# Designing a nanobody against a nucleotidyltransferase domain

The target was a nucleotidyltransferase domain-containing protein from the TACK group of archaea. Its binding site combined helices, strands and neighbouring loops.

Target sequence: MSLEKIKEPYRSLIEKLLDLLLSKLGDKLVSVIVYGSVARGSARKDSDIDLLIIAESLPKSRMMRQKLFLSIEGNLEPLMNDLWDKGFYLDFSPIMLSPEEASKIRPIYLDMVEDSIILYDKNGFFKSRLNGVT

Starting nanobody: QVQLQESGGGLVQPGGSLRLSCAASGSISNFYRMGWYRQDPGKGRELVALIRGTYTINYAGSVKGRFTISRDNAKNTVYLEMSSLKPEDTAVYYCNAKPGFHYEPPDNFWGQGTQVTVSS

Computed backbone of the complex, before any changes:
Amino acid sequence: MSLEKIKEPYRSLIEKLLDLLLSKLGDKLVSVIVYGSVARGSARKDSDIDLLIIAESLPKSRMMRQKLFLSIEGNLEPLMNDLWDKGFYLDFSPIMLSPEEASKIRPIYLDMVEDSIILYDKNGFFKSRLNGVT
Amino acid sequence: QVQLQESGGGLVQPGGSLRLSCAASGSISNFYRMGWYRQDPGKGRELVALIRGTYTINYAGSVKGRFTISRDNAKNTVYLEMSSLKPEDTAVYYCNAKPGFHYEPPDNFWGQGTQVTVSS
């Protein structure tokens, strides 16, 4: 896993999120990618953690995807509150896609070609799509 | 597609209160995150408060206990209730909405800002 490329306090927080995603989604989890300033190593104390999460059997409704992510993230609330108290105003900025939605070439993938960090990728699903962009 | 418009700013004495509103031109129920930022002249934009979903809320330490963010999806409006205002709260306040989940690119939507001035 490429977690070592990510600086603290983001690394420990993202590691715990990845563990929760694997625990909650199991075989439905397909890919987890960090991109943006955290992946580039240029994040500030108030930077978002930009995530792409690909999973099978996602609800079609955006509101239900929100509820799903919040239920997974909820175990991180004490850690998130502690970081905010220390002046790290961090938050996750998730995109959740089904494998079918993720199979289409998407503008956001251009932002990820050079600077993303793939944390989890079942059978190389996302890496294959990223190679198709290049 | 969503346009955000702040209102409710103004001049208030120290210790006073204001309520900021952020009206959206489209439905906000589908946005993962909404929030308030503020900016002093010549400084960067500073996070004040975030609300995710309906009730997952964080505040910057400098406003915790004095400010309250809330969200009314039926009115497509986000609020910031500000109390015990201090001169250092003087800033332009901006509403922000960040989609997520399956928007791309995950751009922020910003309002145009409303001035809050705390001065005797």

Numbering is sequential along each chain, with no antibody scheme applied. All structures and binding effects here are computed estimates and would need experimental confirmation.

In the starting model, the nanobody's CDR1 lay against the target helix bearing Gln66 and Leu70 and reached the acidic Asp48 and Asp91. CDR2 and the framework covered target Trp84 and Tyr89, while CDR3 met target Arg62 and the strand around Pro94. Each round applied one or two swaps to the running best, initially this design.

## Round 1: S29A

With S29A in CDR1, predicted binding was essentially unchanged. The binder's Ser29 had no stable partner, and alanine only grazed target Met63, so the hydroxyl probably mattered little. The swap was not kept.

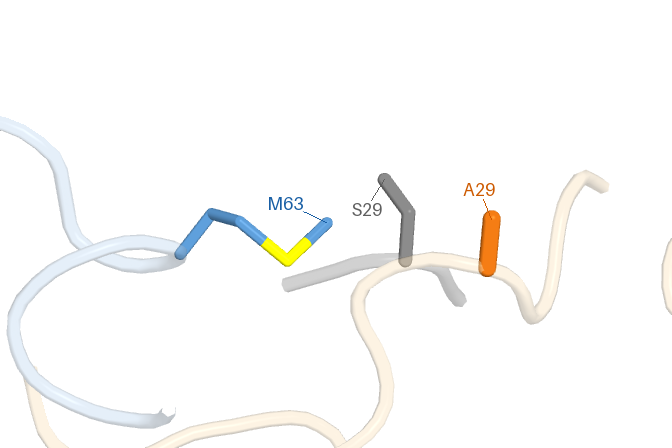
S29A is shown near target Met63, with the old side chain gray, the new one orange and target residues blue. Throughout, dashed lines are the polar contacts of just the one model drawn; only those that persist from model to model count as bonds in the text.

## Round 2: F31M/Y32F

The CDR1 pair F31M/Y32F was about level by the score and was left behind. Binder position 31 lost a faint contact with target Gln66. Tyr32 had packed against target Gln66, Phe69, Leu70 and Pro94 and hydrogen-bonded to Glu73, whereas phenylalanine kept only Gln66 and Leu70. The tyrosine hydroxyl therefore seemed dispensable.

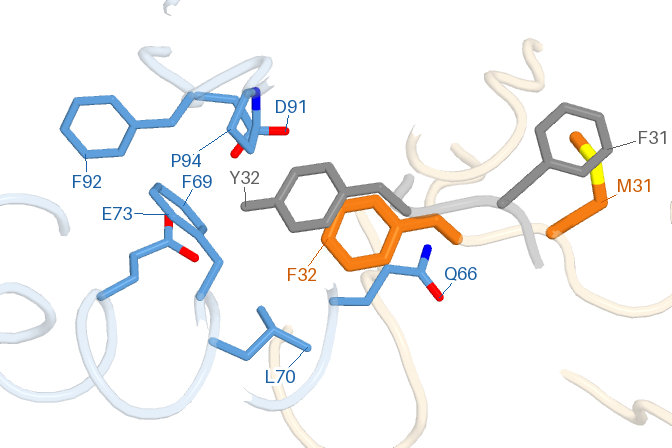
F31M/Y32F is shown with target Gln66, Phe69, Leu70, Glu73 and Pro94.

## Round 3: N58R

N58R in CDR2 gave a better predicted binder and became the running best. The binder's asparagine had hydrogen-bonded to target Asn81 and rested on Trp84. Arginine retained Trp84, added packing on Met80 and formed a salt bridge with Asp91. Its long chain and flat, charged tip plausibly suited this hydrophobic patch bordered by acids.

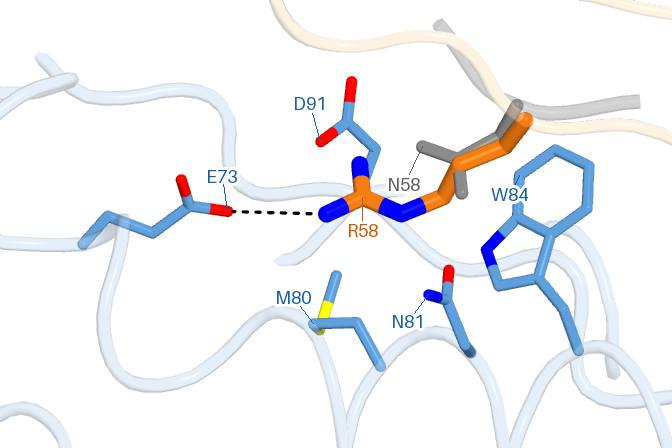
N58R is shown with target Met80, Asn81, Trp84 and Asp91.

## Round 4: R33S

The modelled interaction got weaker with R33S in CDR1, which was discarded. Binder Arg33 had formed salt bridges with target Asp48 and Asp91, but serine offered only a hydrogen bond to Asp91. Binder Lys98 gained a bridge to that aspartate while Arg58 lost one. A short, neutral side chain apparently could not serve both acids.

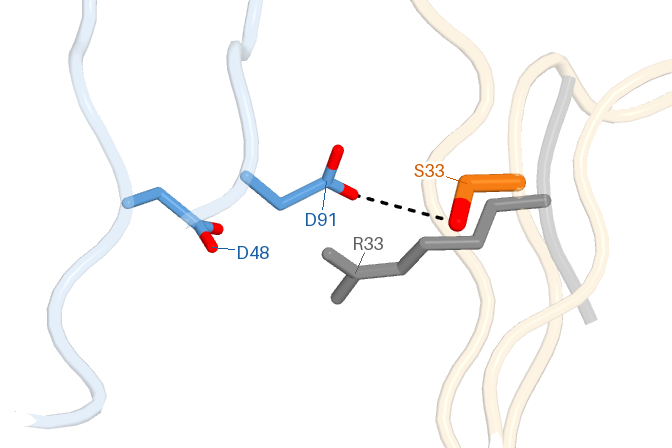
R33S is shown with target Asp48 and Asp91.

## Round 5: R52K/F101L

R52K/F101L was predicted to bind more tightly, and both swaps joined Arg58 in the running best. In CDR2, Lys52 preserved the arginine's salt bridges to target Glu73 and Asp91 and added packing on Leu70. In CDR3, Leu101 matched the phenylalanine's packing on target Arg65, Gln66, Pro94 and Met96 and gained a backbone-to-backbone hydrogen bond with Pro94. The smaller side chain may have let the loop settle against the strand, though neither swap was tested alone.

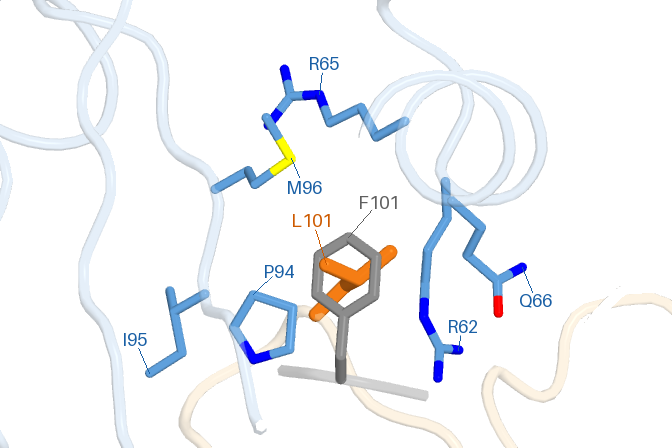
F101L is shown with target Arg65, Gln66, Pro94 and Met96.

## Round 6: R58K

R58K was inferior by the score, so the binder kept Arg58, which by now bridged target Glu77 as well as Asp91. Lysine held Glu77 and Trp84 and hydrogen-bonded to Asn81, but lost Asp91 and Met80. Positive charge alone was evidently insufficient, and arginine's broader tip may have mattered.

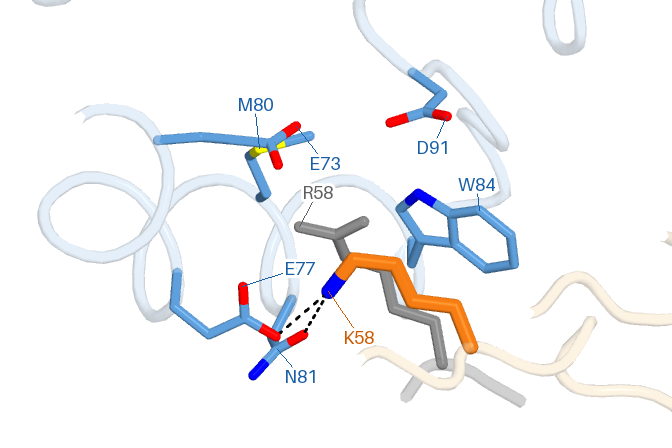
R58K is shown with target Glu77, Met80, Asn81, Trp84 and Asp91.

## Round 7: R33P/G53W

The model judged R33P/G53W less likely to bind, and it was dropped. In CDR2, Trp53 packed on target Met63 and Lys67, where glycine had only brushed Leu70. Pro33, however, lost both salt bridges, and the binder's CDR1 lost backbone hydrogen bonds to target Gln66. The missing arginine was a likely cause, although tryptophan's share was unknown.

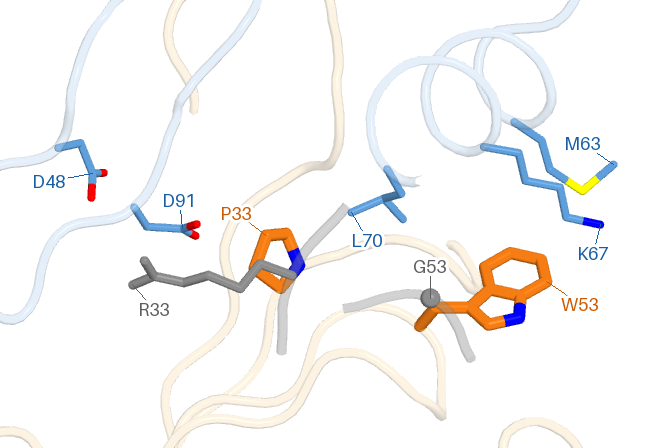
R33P/G53W is shown with target Asp48, Met63, Lys67, Leu70 and Asp91.

## Round 8: Y103W

Y103W in CDR3 made no clear difference to predicted binding and was not adopted. The binder's tyrosine had leaned on target Ile108, while tryptophan lay against Leu97 and Arg106. One patch of packing seemed simply to replace another.

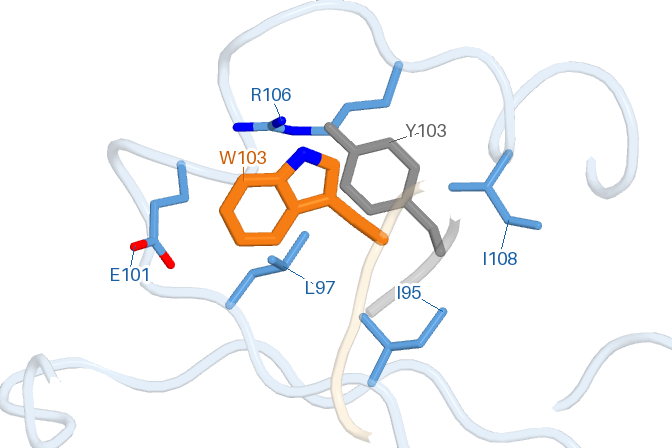
Y103W is shown with target Leu97, Arg106 and Ile108.

## Round 9: R33T

R33T produced a poorer predicted binder and was set aside. In place of arginine's two salt bridges, threonine made only a glancing contact with target Asp91. Binder Asn30 and Tyr32 also lost their backbone hydrogen bonds to target Gln66, suggesting that Arg33 helped seat the surrounding loop.

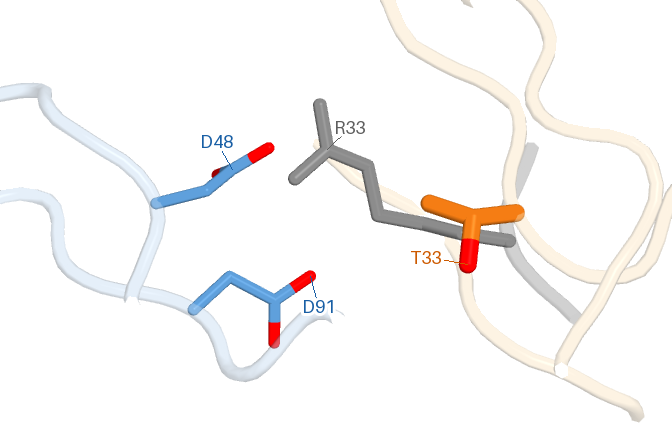
R33T is shown with target Asp48 and Asp91.

## Round 10: H102G

After H102G in CDR3, the modelled interaction was about as strong as before, and the running best stood. The binder's histidine had packed against and hydrogen-bonded to target Arg62, while glycine merely skimmed Ile95. Those histidine contacts apparently contributed little in this design.

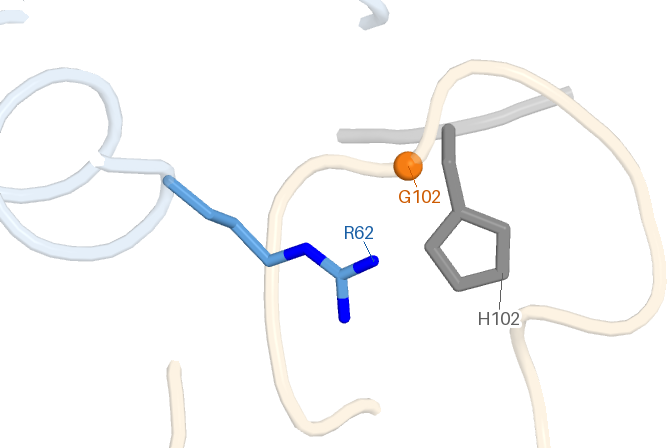
H102G is shown with target Arg62.

## Round 11: R58Y

R58Y was roughly equal by the score, so arginine stayed. The binder's tyrosine gave up Met80 and the salt bridges to target Glu77 and Asp91, but packed on Asn81 and Trp84 and hydrogen-bonded to Asp85. Since neutral tyrosine held up where lysine had not, a large, flat, polar group may have counted for more than charge.

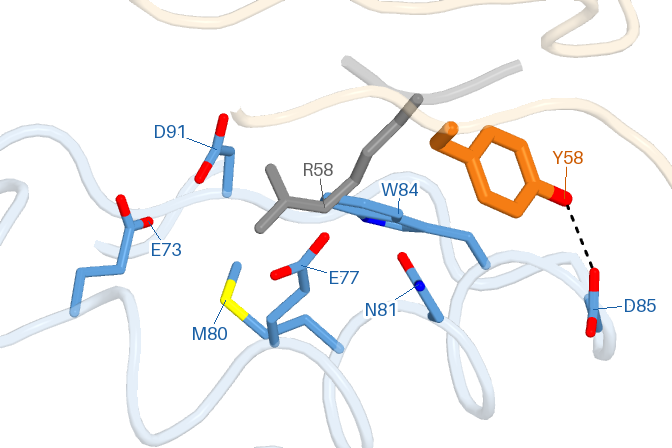
R58Y is shown with target Glu77, Met80, Asn81, Trp84, Asp85 and Asp91.

## Round 12: R58N/L101G

R58N/L101G was predicted to bind more weakly and was not retained. Binder Asn58 returned to target Asn81 and Trp84, without Met80 or the salt bridges. Gly101 lost leucine's packing and its backbone bond to target Pro94, leaving only light contacts. Undoing round 3 probably hurt, but the two effects could not be separated here.

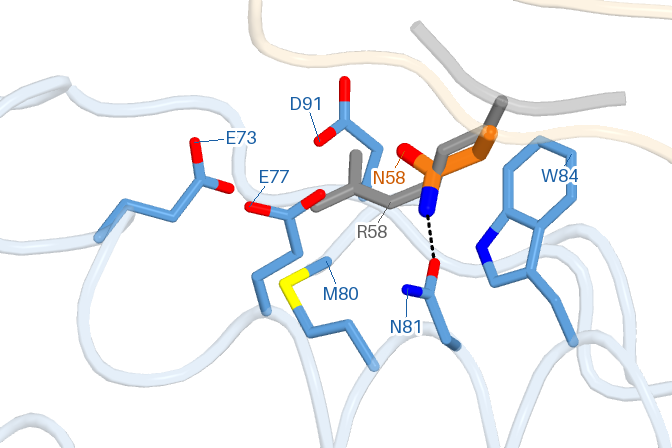
R58N is shown with target Glu77, Met80, Asn81, Trp84 and Asp91.

## Round 13: Y32M/R33L

Y32M/R33L was a far poorer predicted binder and was discarded. Binder Met32 packed on target Met63 and Gln66, losing tyrosine's contacts with Phe69, Leu70 and Pro94 and its hydrogen bonds to Gln66 and Phe92. Leu33 had no charge to offer the two aspartates and scarcely reached target Asp91. Disturbing adjacent CDR1 contacts together may explain the size of the drop.

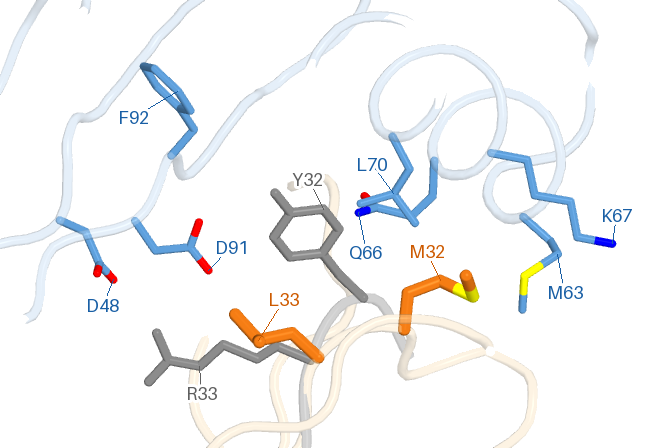
Y32M/R33L is shown with target Asp48, Met63, Gln66, Leu70, Asp91 and Phe92.

## Round 14: Y32L/P99L

With Y32L/P99L the modelled interaction got stronger, and the pair entered the running best. Binder Leu32 gave up target Phe69 and Phe92 but kept the packing on Leu70 and Pro94 and the backbone bond to Gln66. In CDR3, Pro99 had only grazed target Arg62 and Gln66, whereas the backbone of Leu99 hydrogen-bonded to Arg62. Removing proline's ring may have freed the loop to make that bond, but the gain belonged to the pair.

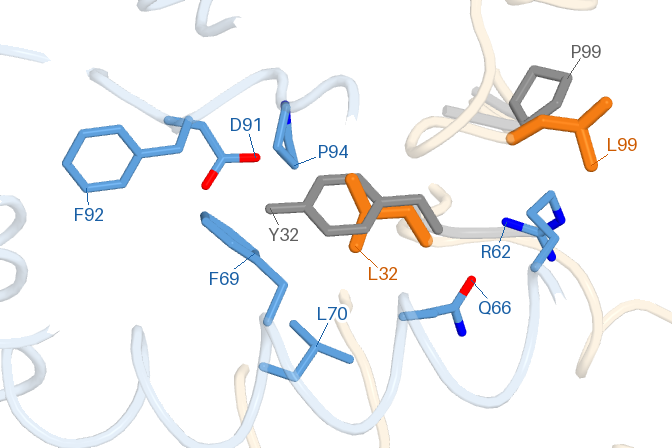
Y32L/P99L is shown with target Arg62, Gln66, Phe69, Leu70, Phe92 and Pro94.

## Round 15: T54N/H102G

T54N/H102G was less likely to bind, by the model, and was dropped. In CDR2, Asn54 packed on target Leu70, where threonine had no lasting contact. Gly102 lost histidine's packing on target Arg62, and binder Leu101 lost its backbone bond to target Pro94. H102G alone had been neutral on an earlier design, so either Asn54 or the changed surroundings could have been responsible.

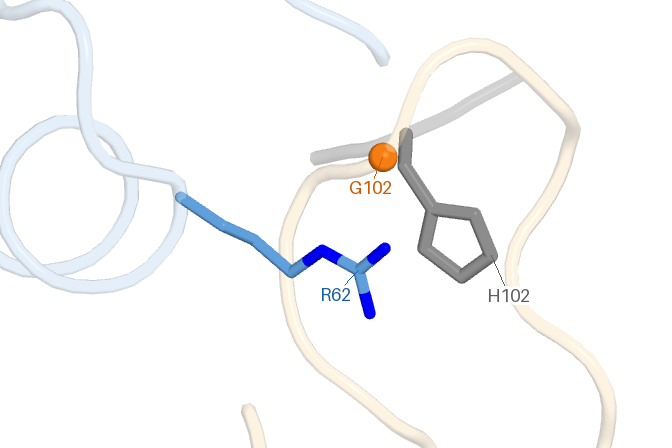
H102G is shown with target Arg62.

## Round 16: L101G

On its own, L101G was inferior by the score, and the binder kept leucine. Glycine made backbone hydrogen bonds with both target Pro94 and Met96, but lost the side-chain packing on those residues and on Arg65 and Gln66. The added bonding apparently could not make up for an unfilled space between helix and strand.

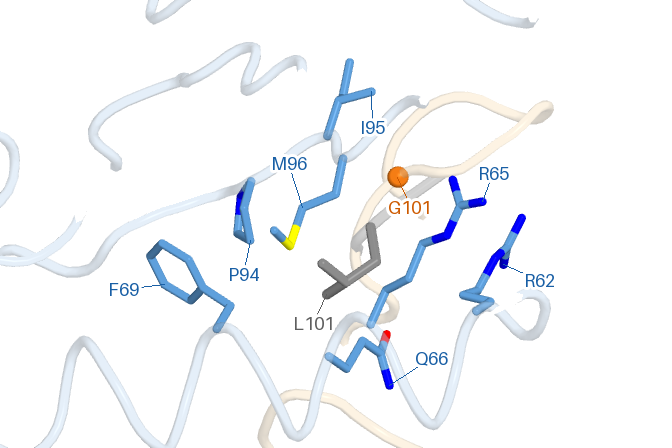
L101G is shown with target Arg65, Gln66, Pro94 and Met96.

## The resulting design

The overall best came from round 14 and carried Y32L/R52K/N58R/P99L/F101L. It was a far better predicted binder than the start, with a confidently modelled interface.

Final nanobody: QVQLQESGGGLVQPGGSLRLSCAASGSISNFLRMGWYRQDPGKGRELVALIKGTYTIRYAGSVKGRFTISRDNAKNTVYLEMSSLKPEDTAVYYCNAKLGLHYEPPDNFWGQGTQVTVSS

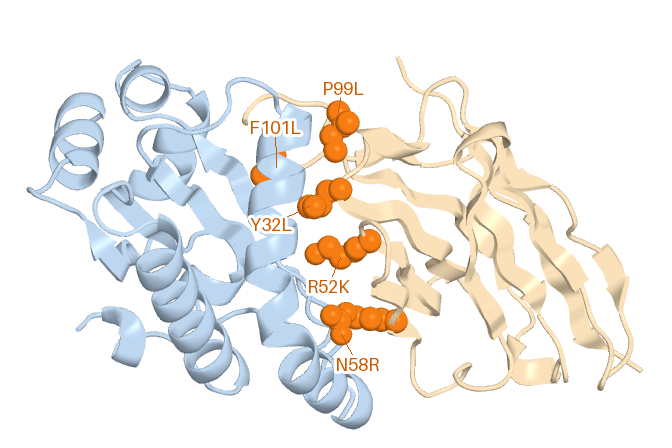
The whole final complex is shown with the target pale blue, the binder pale orange and side chains that differ from the start as orange spheres.

## What this target wants

The predictions favored positive charge facing the target's acids: binder Arg33 against Asp48 and Asp91, and Lys52 against Glu73 and Asp91. At binder position 58 they favored a large, flat, polar side chain over target Trp84, with arginine and tyrosine about equal.

They also favored hydrophobic packing between helix and strand, from binder Leu32 on target Leu70 and Pro94, and from Leu101 on target Arg65, Gln66, Pro94 and Met96. Neither position needed an aromatic ring. Backbone hydrogen bonds to target Arg62, Gln66 and Pro94 accompanied this packing. Binder Leu47, Leu50 and Lys64 covered target Trp84, Tyr89 and Asp85 between them, but were never varied.

By these predictions, the changes to avoid were replacing binder Arg33 with a neutral residue, placing lysine or asparagine at 58, and reducing 101 to glycine. Extra contacts at binder positions 29, 53, 54 and 103 brought no predicted gain in the combinations tried.